The target is ribosomal RNA large subunit methyltransferase H from Bacillota.

Target sequence: MKIKLITVGKLKEDYLRKGVDYYIKQLKKSYEVEVIELLDEKTPDTRSSKQEERIKSLEGERILSKVAPEDYVITLEIDGKKLDSEGFRSLMTSSLGDKKSVAFVIGGSLGISREVSKRSDYKLSFSDMTFPHQLMKLILLEQLSKARA

Starting nanobody, numbered sequentially along the chain: QLQLQESGPGLVKPSETLSLTCTVSGGSVGDSDYAWGWIRQPPGKGLEWIGHILYNGYARYNPSLENRVTISVDTSKNQFSLKLSSVTAADTAVYYCARTDVEYLSDDGLNFDYRGQGTLVTVSS

The structures and binding effects described here may be plausible, but all are computed, not measured.

## Design 1: V102W and E103M

Carrying V102W and E103M in its CDR3 loop, the nanobody is predicted to bind more weakly than the starting sequence. Originally, the backbones of Val102 and Glu103 hydrogen-bond to target Arg62. Val102 also rests on target Ser65, while Glu103 lies against target Leu38 and Leu39 and hydrogen-bonds to the Leu39 backbone.

The variant cannot be placed reliably on the target, and neither swap can be blamed alone. The starting nanobody remains the parent sequence, the best so far and the base for the next design.

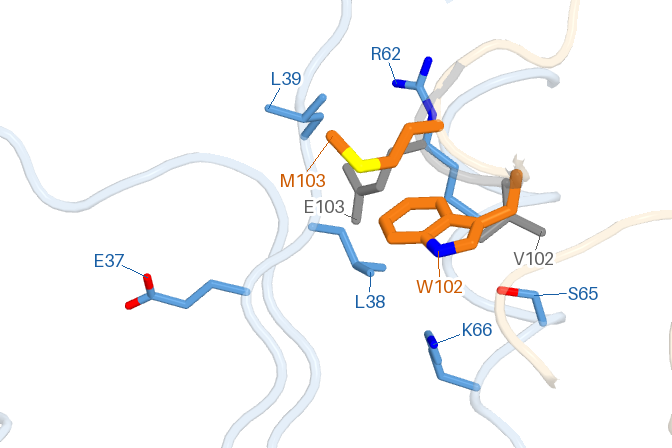
V102W and E103M are shown with old side chains in gray, new ones in orange and target residues, including Leu39, Arg62 and Ser65, in blue. Dashes in these pictures mark polar contacts in a single prediction; a bond that most other predictions lack is treated as absent in the text.

## Design 2: E103L and S106D

For the CDR3 pair E103L and S106D, the predicted verdict is impaired binding. Leucine removes the polar tip of Glu103, and aspartate adds a charge where Ser106 only grazes target Leu58. Either could be costly, but there is no trustworthy model of the complex to show how. Both swaps are dropped.

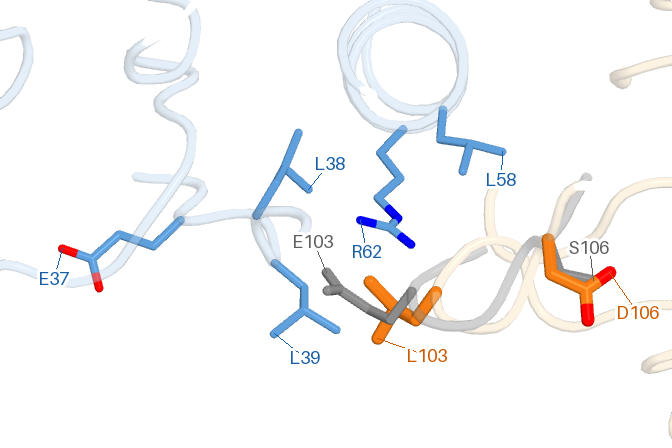
E103L and S106D appear with target Leu38, Leu39, Leu58 and Arg62.

## Design 3: L54F and E103N

With L54F in CDR2 and E103N in CDR3, predicted binding improves. Phe54 sits on target Ser65, as leucine did. The shorter, neutral Asn103 gives up target Leu38 but keeps the hydrogen bonds to target Leu39 and Arg62.

Nearby, binder Tyr104 settles against Leu39, while binder His52 loses its packing on target Glu61 and binder Tyr55 its hydrogen bond to the target Val67 backbone. This design alone cannot divide the credit, and both swaps enter the parent sequence.

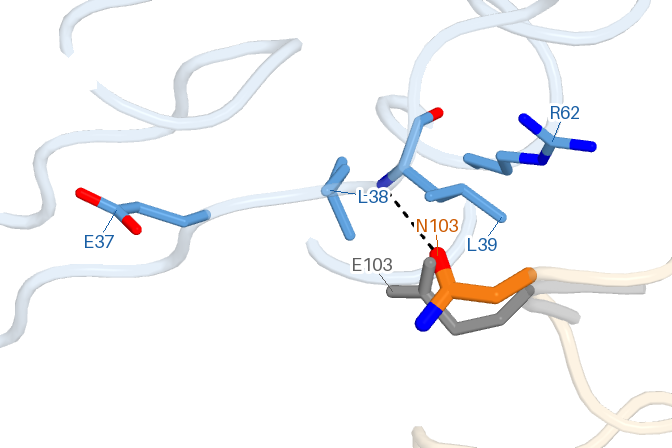
E103N is shown beside target Glu37, Leu38, Leu39 and Arg62.

## Design 4: V102S and L105E

The expected effect of V102S and L105E on affinity is strongly detrimental. In the parent sequence, these CDR3 residues lean on a target helix, Val102 against Arg62 and Leu105 against Glu61.

No dependable binding position emerges for the variant. Both swaps remove hydrophobic surface, and the new glutamate may be repelled by target Glu61, but these are only inferences. Neither is kept.

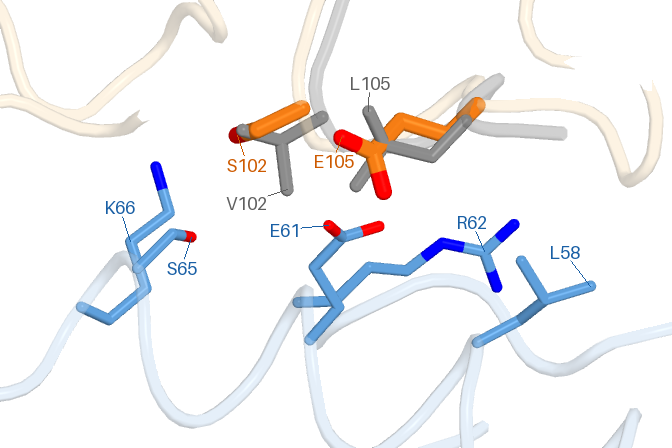
V102S and L105E are drawn with target Leu58, Glu61, Arg62 and Ser65.

## Design 5: F54Y

Carrying F54Y, the nanobody is predicted to bind about as well as the parent sequence. Tyrosine keeps the ring on target Ser65 and adds packing and a hydrogen bond with target Glu61. Binder Tyr58 also gains a hydrogen bond to target Glu115.

Meanwhile, target Leu39 loses its hydrogen bond with binder Asn103 and its contact with binder Tyr104. The gains and losses may cancel, and Phe54 stays.

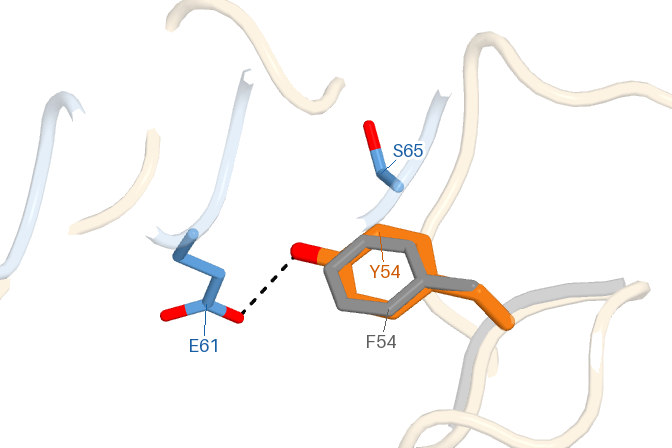
F54Y is shown next to target Glu61 and Ser65.

## Design 6: R60Y

For R60Y in CDR2, the computed verdict is a greatly improved binder. Arg60 lies against target Glu61 and forms a salt bridge with it. Tyrosine gives up that charge pairing but keeps the packing, and it also reaches target Glu115, which it both touches and hydrogen-bonds to. The backbone of binder Leu105 gains a hydrogen bond to target Arg62.

Surface salt bridges compete with water and are often worth less than they appear. A rigid ring spanning both glutamates plausibly offers more, and Tyr60 joins the parent sequence.

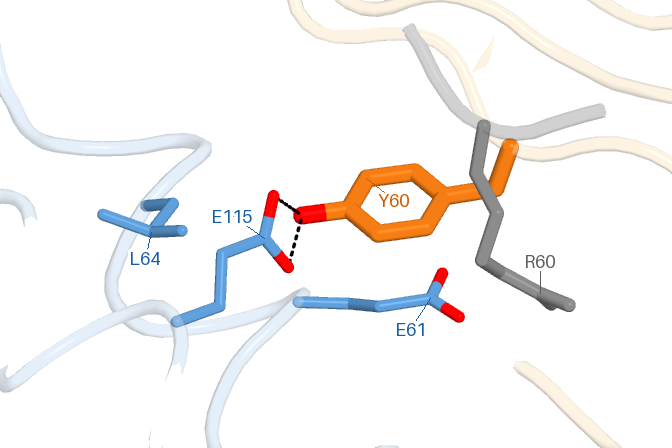
R60Y appears with target Glu61, Leu64 and Glu115.

## Design 7: N103E

When N103E restores the original glutamate, predicted binding suffers. Glu103 regains target Leu38 and still hydrogen-bonds to the Leu39 backbone, but its own backbone lets go of target Arg62. Binder Ser32 also loses its hydrogen bond to target Lys66.

A negative charge may be poorly suited to a target strand that presents leucines next to Glu37. Asn103 is retained.

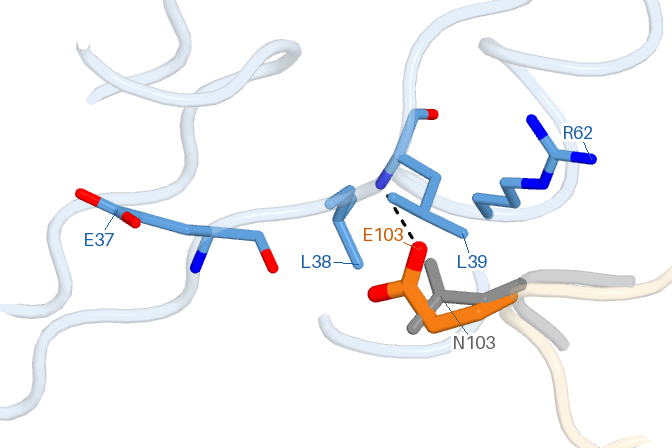
N103E is drawn alongside target Glu37, Leu38, Leu39 and Arg62.

## Design 8: N103G

The modelled effect of N103G on affinity is severely detrimental. Glycine preserves the backbone hydrogen bond to target Arg62, but the packing and hydrogen bond with target Leu39 disappear. Binder Tyr104 comes away from Leu39 too.

The side chain at 103 seems to fasten CDR3 to the target strand, and glycine may also make the loop floppier. The parent sequence is unchanged.

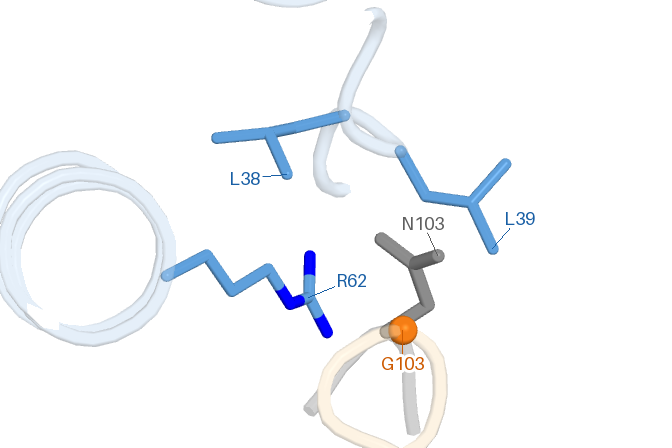
N103G is shown with target Leu38, Leu39 and Arg62.

## Design 9: D107E

With D107E in CDR3, the nanobody is expected to bind much like the parent sequence. Aspartate and glutamate each rest against target Arg54 and form a salt bridge with it. The long, flexible arginine can presumably accommodate either reach, so Asp107 stays.

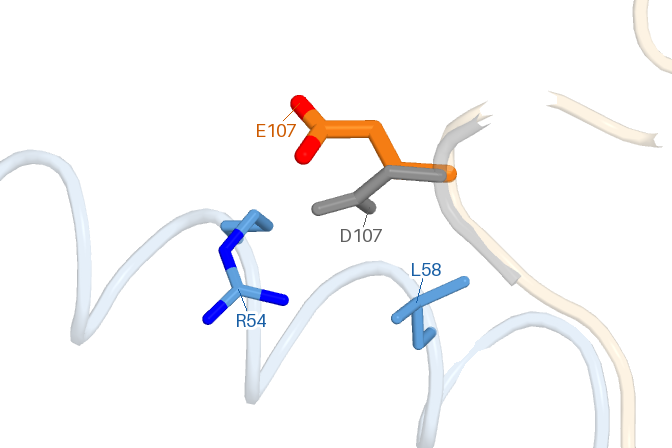
D107E appears beside target Arg54 and Leu58.

## Design 10: F54L

For the reversion F54L, the predicted verdict is a weaker binder. In the current parent sequence, Phe54 covers both Glu61 and Ser65, a turn apart on the target helix. Leucine reaches only Ser65.

Binder Tyr55 recovers its hydrogen bond to the target Val67 backbone, but that apparently does not make up for the broad face of the ring. Phe54 is kept, now with evidence that it helps in its own right.

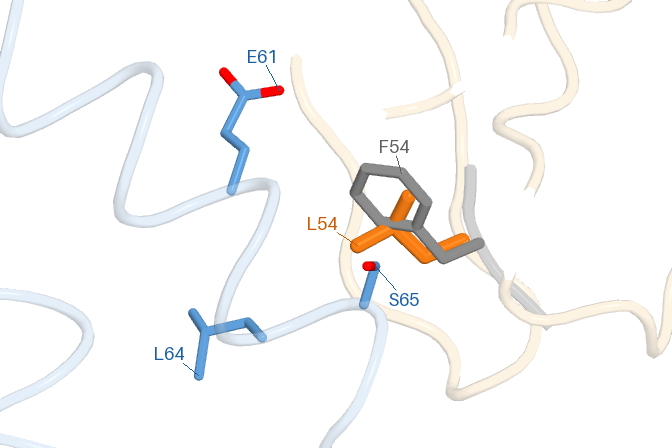
F54L is shown against target Glu61, Leu64 and Ser65.

## Design 11: N103Q

With N103Q, modelled binding improves. Glutamine carries the same neutral amide one carbon farther out. It hydrogen-bonds to the backbone of target Glu37 as well as Leu39, and it lies against both Leu38 and Leu39. The backbone bond from position 103 to target Arg62 is lost, so that bond is evidently dispensable.

An amide can both donate and accept hydrogen bonds, whereas a charged glutamate side chain only accepts them. That probably makes glutamine a good partner for an exposed strand backbone. Gln103 enters the parent sequence.

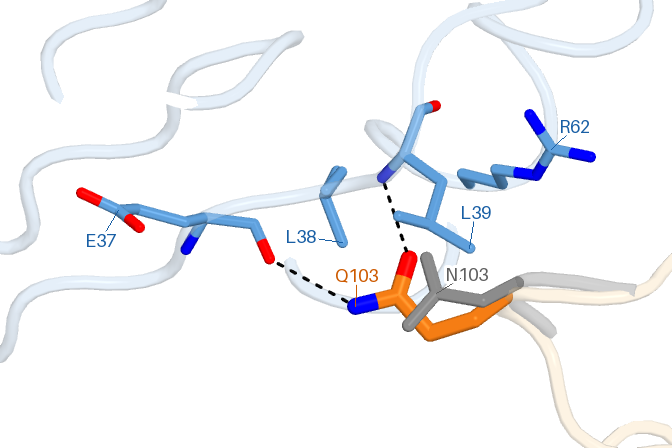
N103Q is drawn with target Glu37, Leu38, Leu39 and Arg62.

## Design 12: Y58N

The expected effect of Y58N in CDR2 is a large loss of affinity. Tyr58 rests on target Leu64, which the small, polar asparagine hardly reaches. Binder Phe54 also loses contact with target Glu61.

The tyrosine ring may therefore both cover a hydrophobic spot and help seat the rest of CDR2. It stays in place.

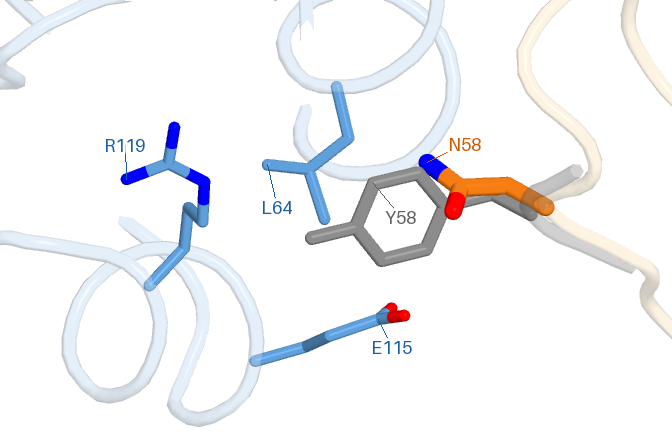
Y58N appears with target Leu64, Glu115 and Arg119.

## Design 13: D33Q

Carrying D33Q in CDR1, the nanobody is predicted to be roughly equivalent to the parent sequence. Asp33 forms a salt bridge with target Lys66, while glutamine only brushes that lysine. The charge pair seems to contribute little, perhaps because water competes for it. With nothing gained, Asp33 remains.

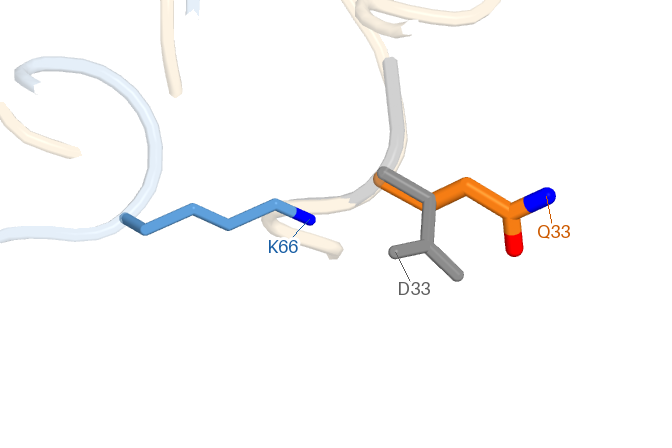
D33Q is shown next to target Lys66.

## Design 14: F54H and Y58L

For F54H together with Y58L, the computed verdict is a badly impaired binder. In the parent sequence, Phe54 and Tyr58 between them cover Glu61, Leu64 and Ser65 on the target helix. Histidine is smaller and more polar than phenylalanine, and leucine lacks the flat face of tyrosine.

Poorer coverage is a reasonable guess, but the variant's placement is too uncertain to confirm it, and the swaps cannot be separated. Both are discarded.

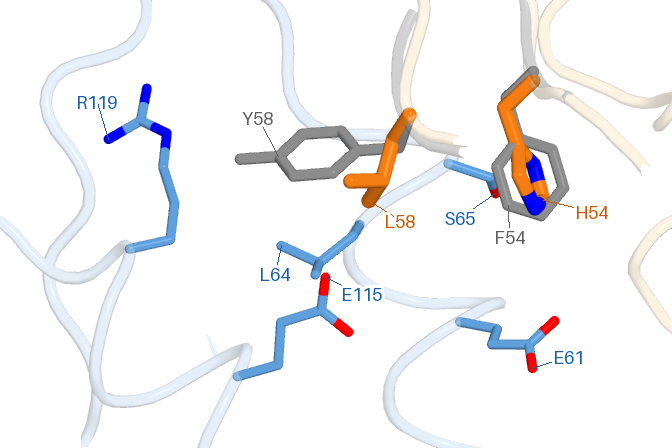
F54H and Y58L are laid onto the parent sequence's pose, near target Glu61, Leu64, Ser65 and Glu115.

## Design 15: D33S and N56G

With D33S in CDR1 and N56G in CDR2, predicted binding suffers greatly. Ser33 loses the salt bridge to target Lys66. Asn56 hydrogen-bonds to the backbone of target Leu64 and Val67, where the helix ends, and glycine leaves only a faint contact with target Pro69. Binder Tyr58 picks up packing and a hydrogen bond with target Arg119, while binder Leu105 loses its backbone bond to target Arg62.

Since D33Q removes the same salt bridge at little cost, N56G is the likelier cause, though it is not tested alone. Neither swap is carried forward.

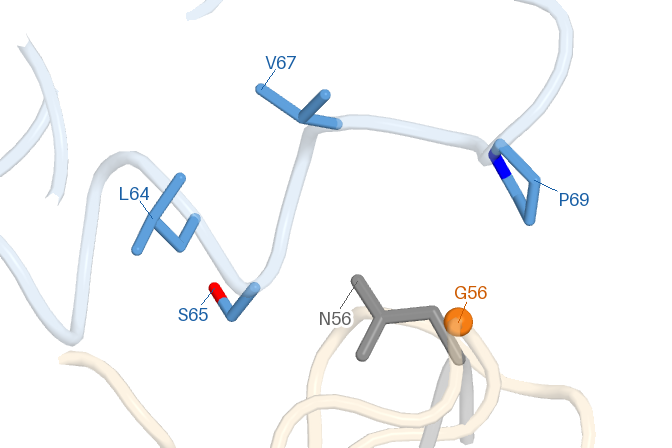
N56G is drawn with target Leu64, Ser65, Val67 and Pro69.

## Design 16: Y60R

The modelled effect of the reversion Y60R on affinity is strongly detrimental. Arginine still touches target Glu61, this time without a salt bridge, and the packing and hydrogen bond with target Glu115 vanish. A new contact between binder Leu105 and Glu61 does not compensate. This supports the idea that reaching Glu115 matters, and Tyr60 stays.

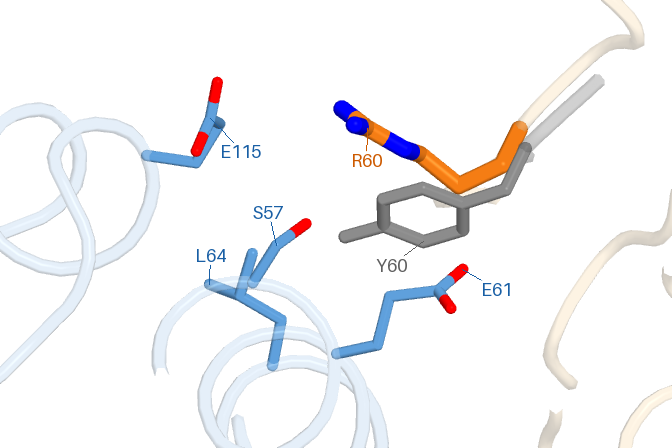
Y60R appears with target Ser57, Glu61, Leu64 and Glu115.

## Design 17: F54L alongside Gln103

Carrying F54L, now with Gln103 present, the nanobody is again predicted to bind more weakly than the parent sequence. Leucine holds target Ser65 but loses Glu61. Binder Tyr55 regains its bond to the target Val67 backbone and binder Leu105 meets Glu61, yet the ring still appears to be worth more. Phe54 is retained.

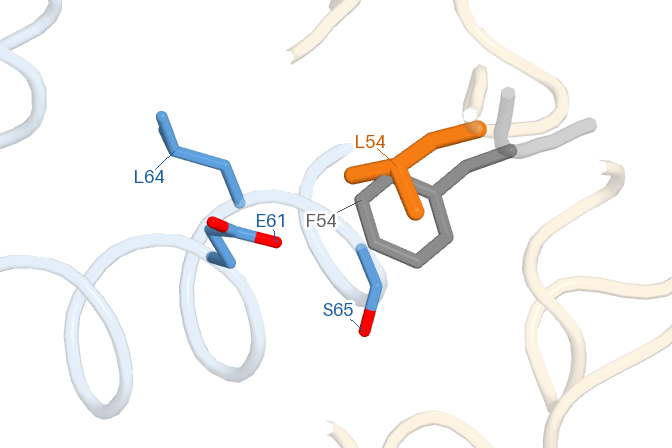
F54L is shown beside target Glu61, Leu64 and Ser65.

## Design 18: Q103M

For Q103M, the predicted verdict is impaired binding. Methionine is similar in length to glutamine and still lies against target Leu38 and Leu39. Its backbone even recovers the hydrogen bond to target Arg62.

What it lacks are the hydrogen bonds to the backbone of target Glu37 and Leu39, which suggests that the amide contributes beyond filling space. Gln103 stays.

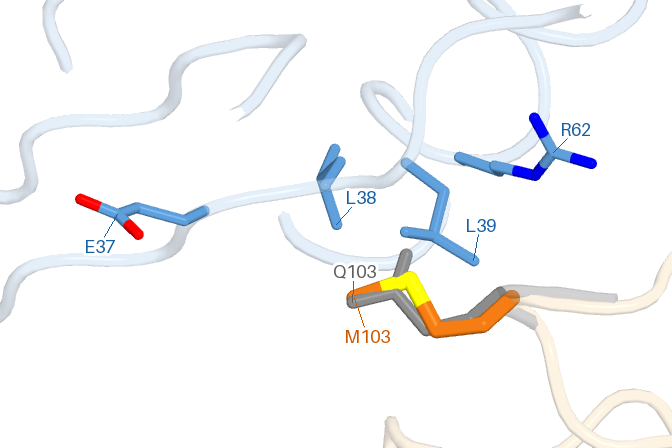
Q103M is drawn with target Glu37, Leu38, Leu39 and Arg62.

## What this target wants

The best sequence overall is design 11, which differs from the start by L54F, R60Y and E103Q. It is predicted to bind far better than the starting nanobody, and its interface is modelled with confidence.

Final sequence: QLQLQESGPGLVKPSETLSLTCTVSGGSVGDSDYAWGWIRQPPGKGLEWIGHIFYNGYAYYNPSLENRVTISVDTSKNQFSLKLSSVTAADTAVYYCARTDVQYLSDDGLNFDYRGQGTLVTVSS

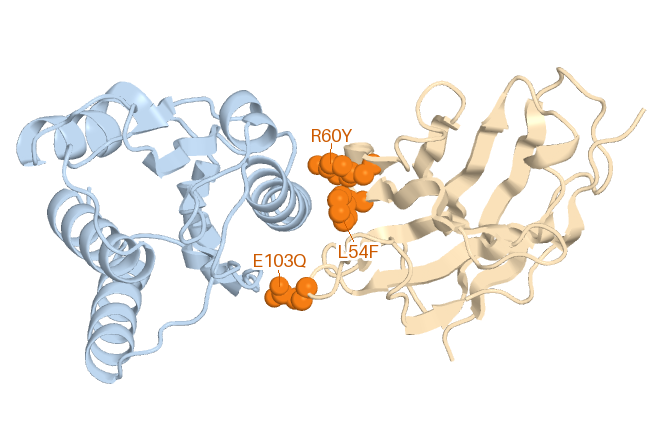
The whole final complex shows the target in pale blue and the binder in pale orange, with the side chains changed by L54F, R60Y and E103Q as orange spheres.

The predictions favor aromatic side chains in CDR2 against the target's helices. Binder Tyr60, the source of the largest gain, spans target Glu61 and Glu115, and binder Tyr58 covers target Leu64. Binder Phe54 lies across target Glu61 and Ser65, with tyrosine doing about as well where it is tried.

Where the target exposes its backbone, the predictions favor neutral amides. Glutamine is the preferred residue at binder position 103, ahead of asparagine, for the strand from Glu37 to Leu39. Binder Asn56 probably plays a similar part at the end of the helix.

The salt bridges look more forgiving: binder position 107 takes either acidic residue opposite target Arg54, and position 33 tolerates glutamine. The swaps to avoid are leucine at 54, asparagine at 58, arginine at 60, and glycine, glutamate or methionine at 103. Binder Asn56, Val102 and Leu105 are also best left alone, although the evidence for them comes only from paired swaps.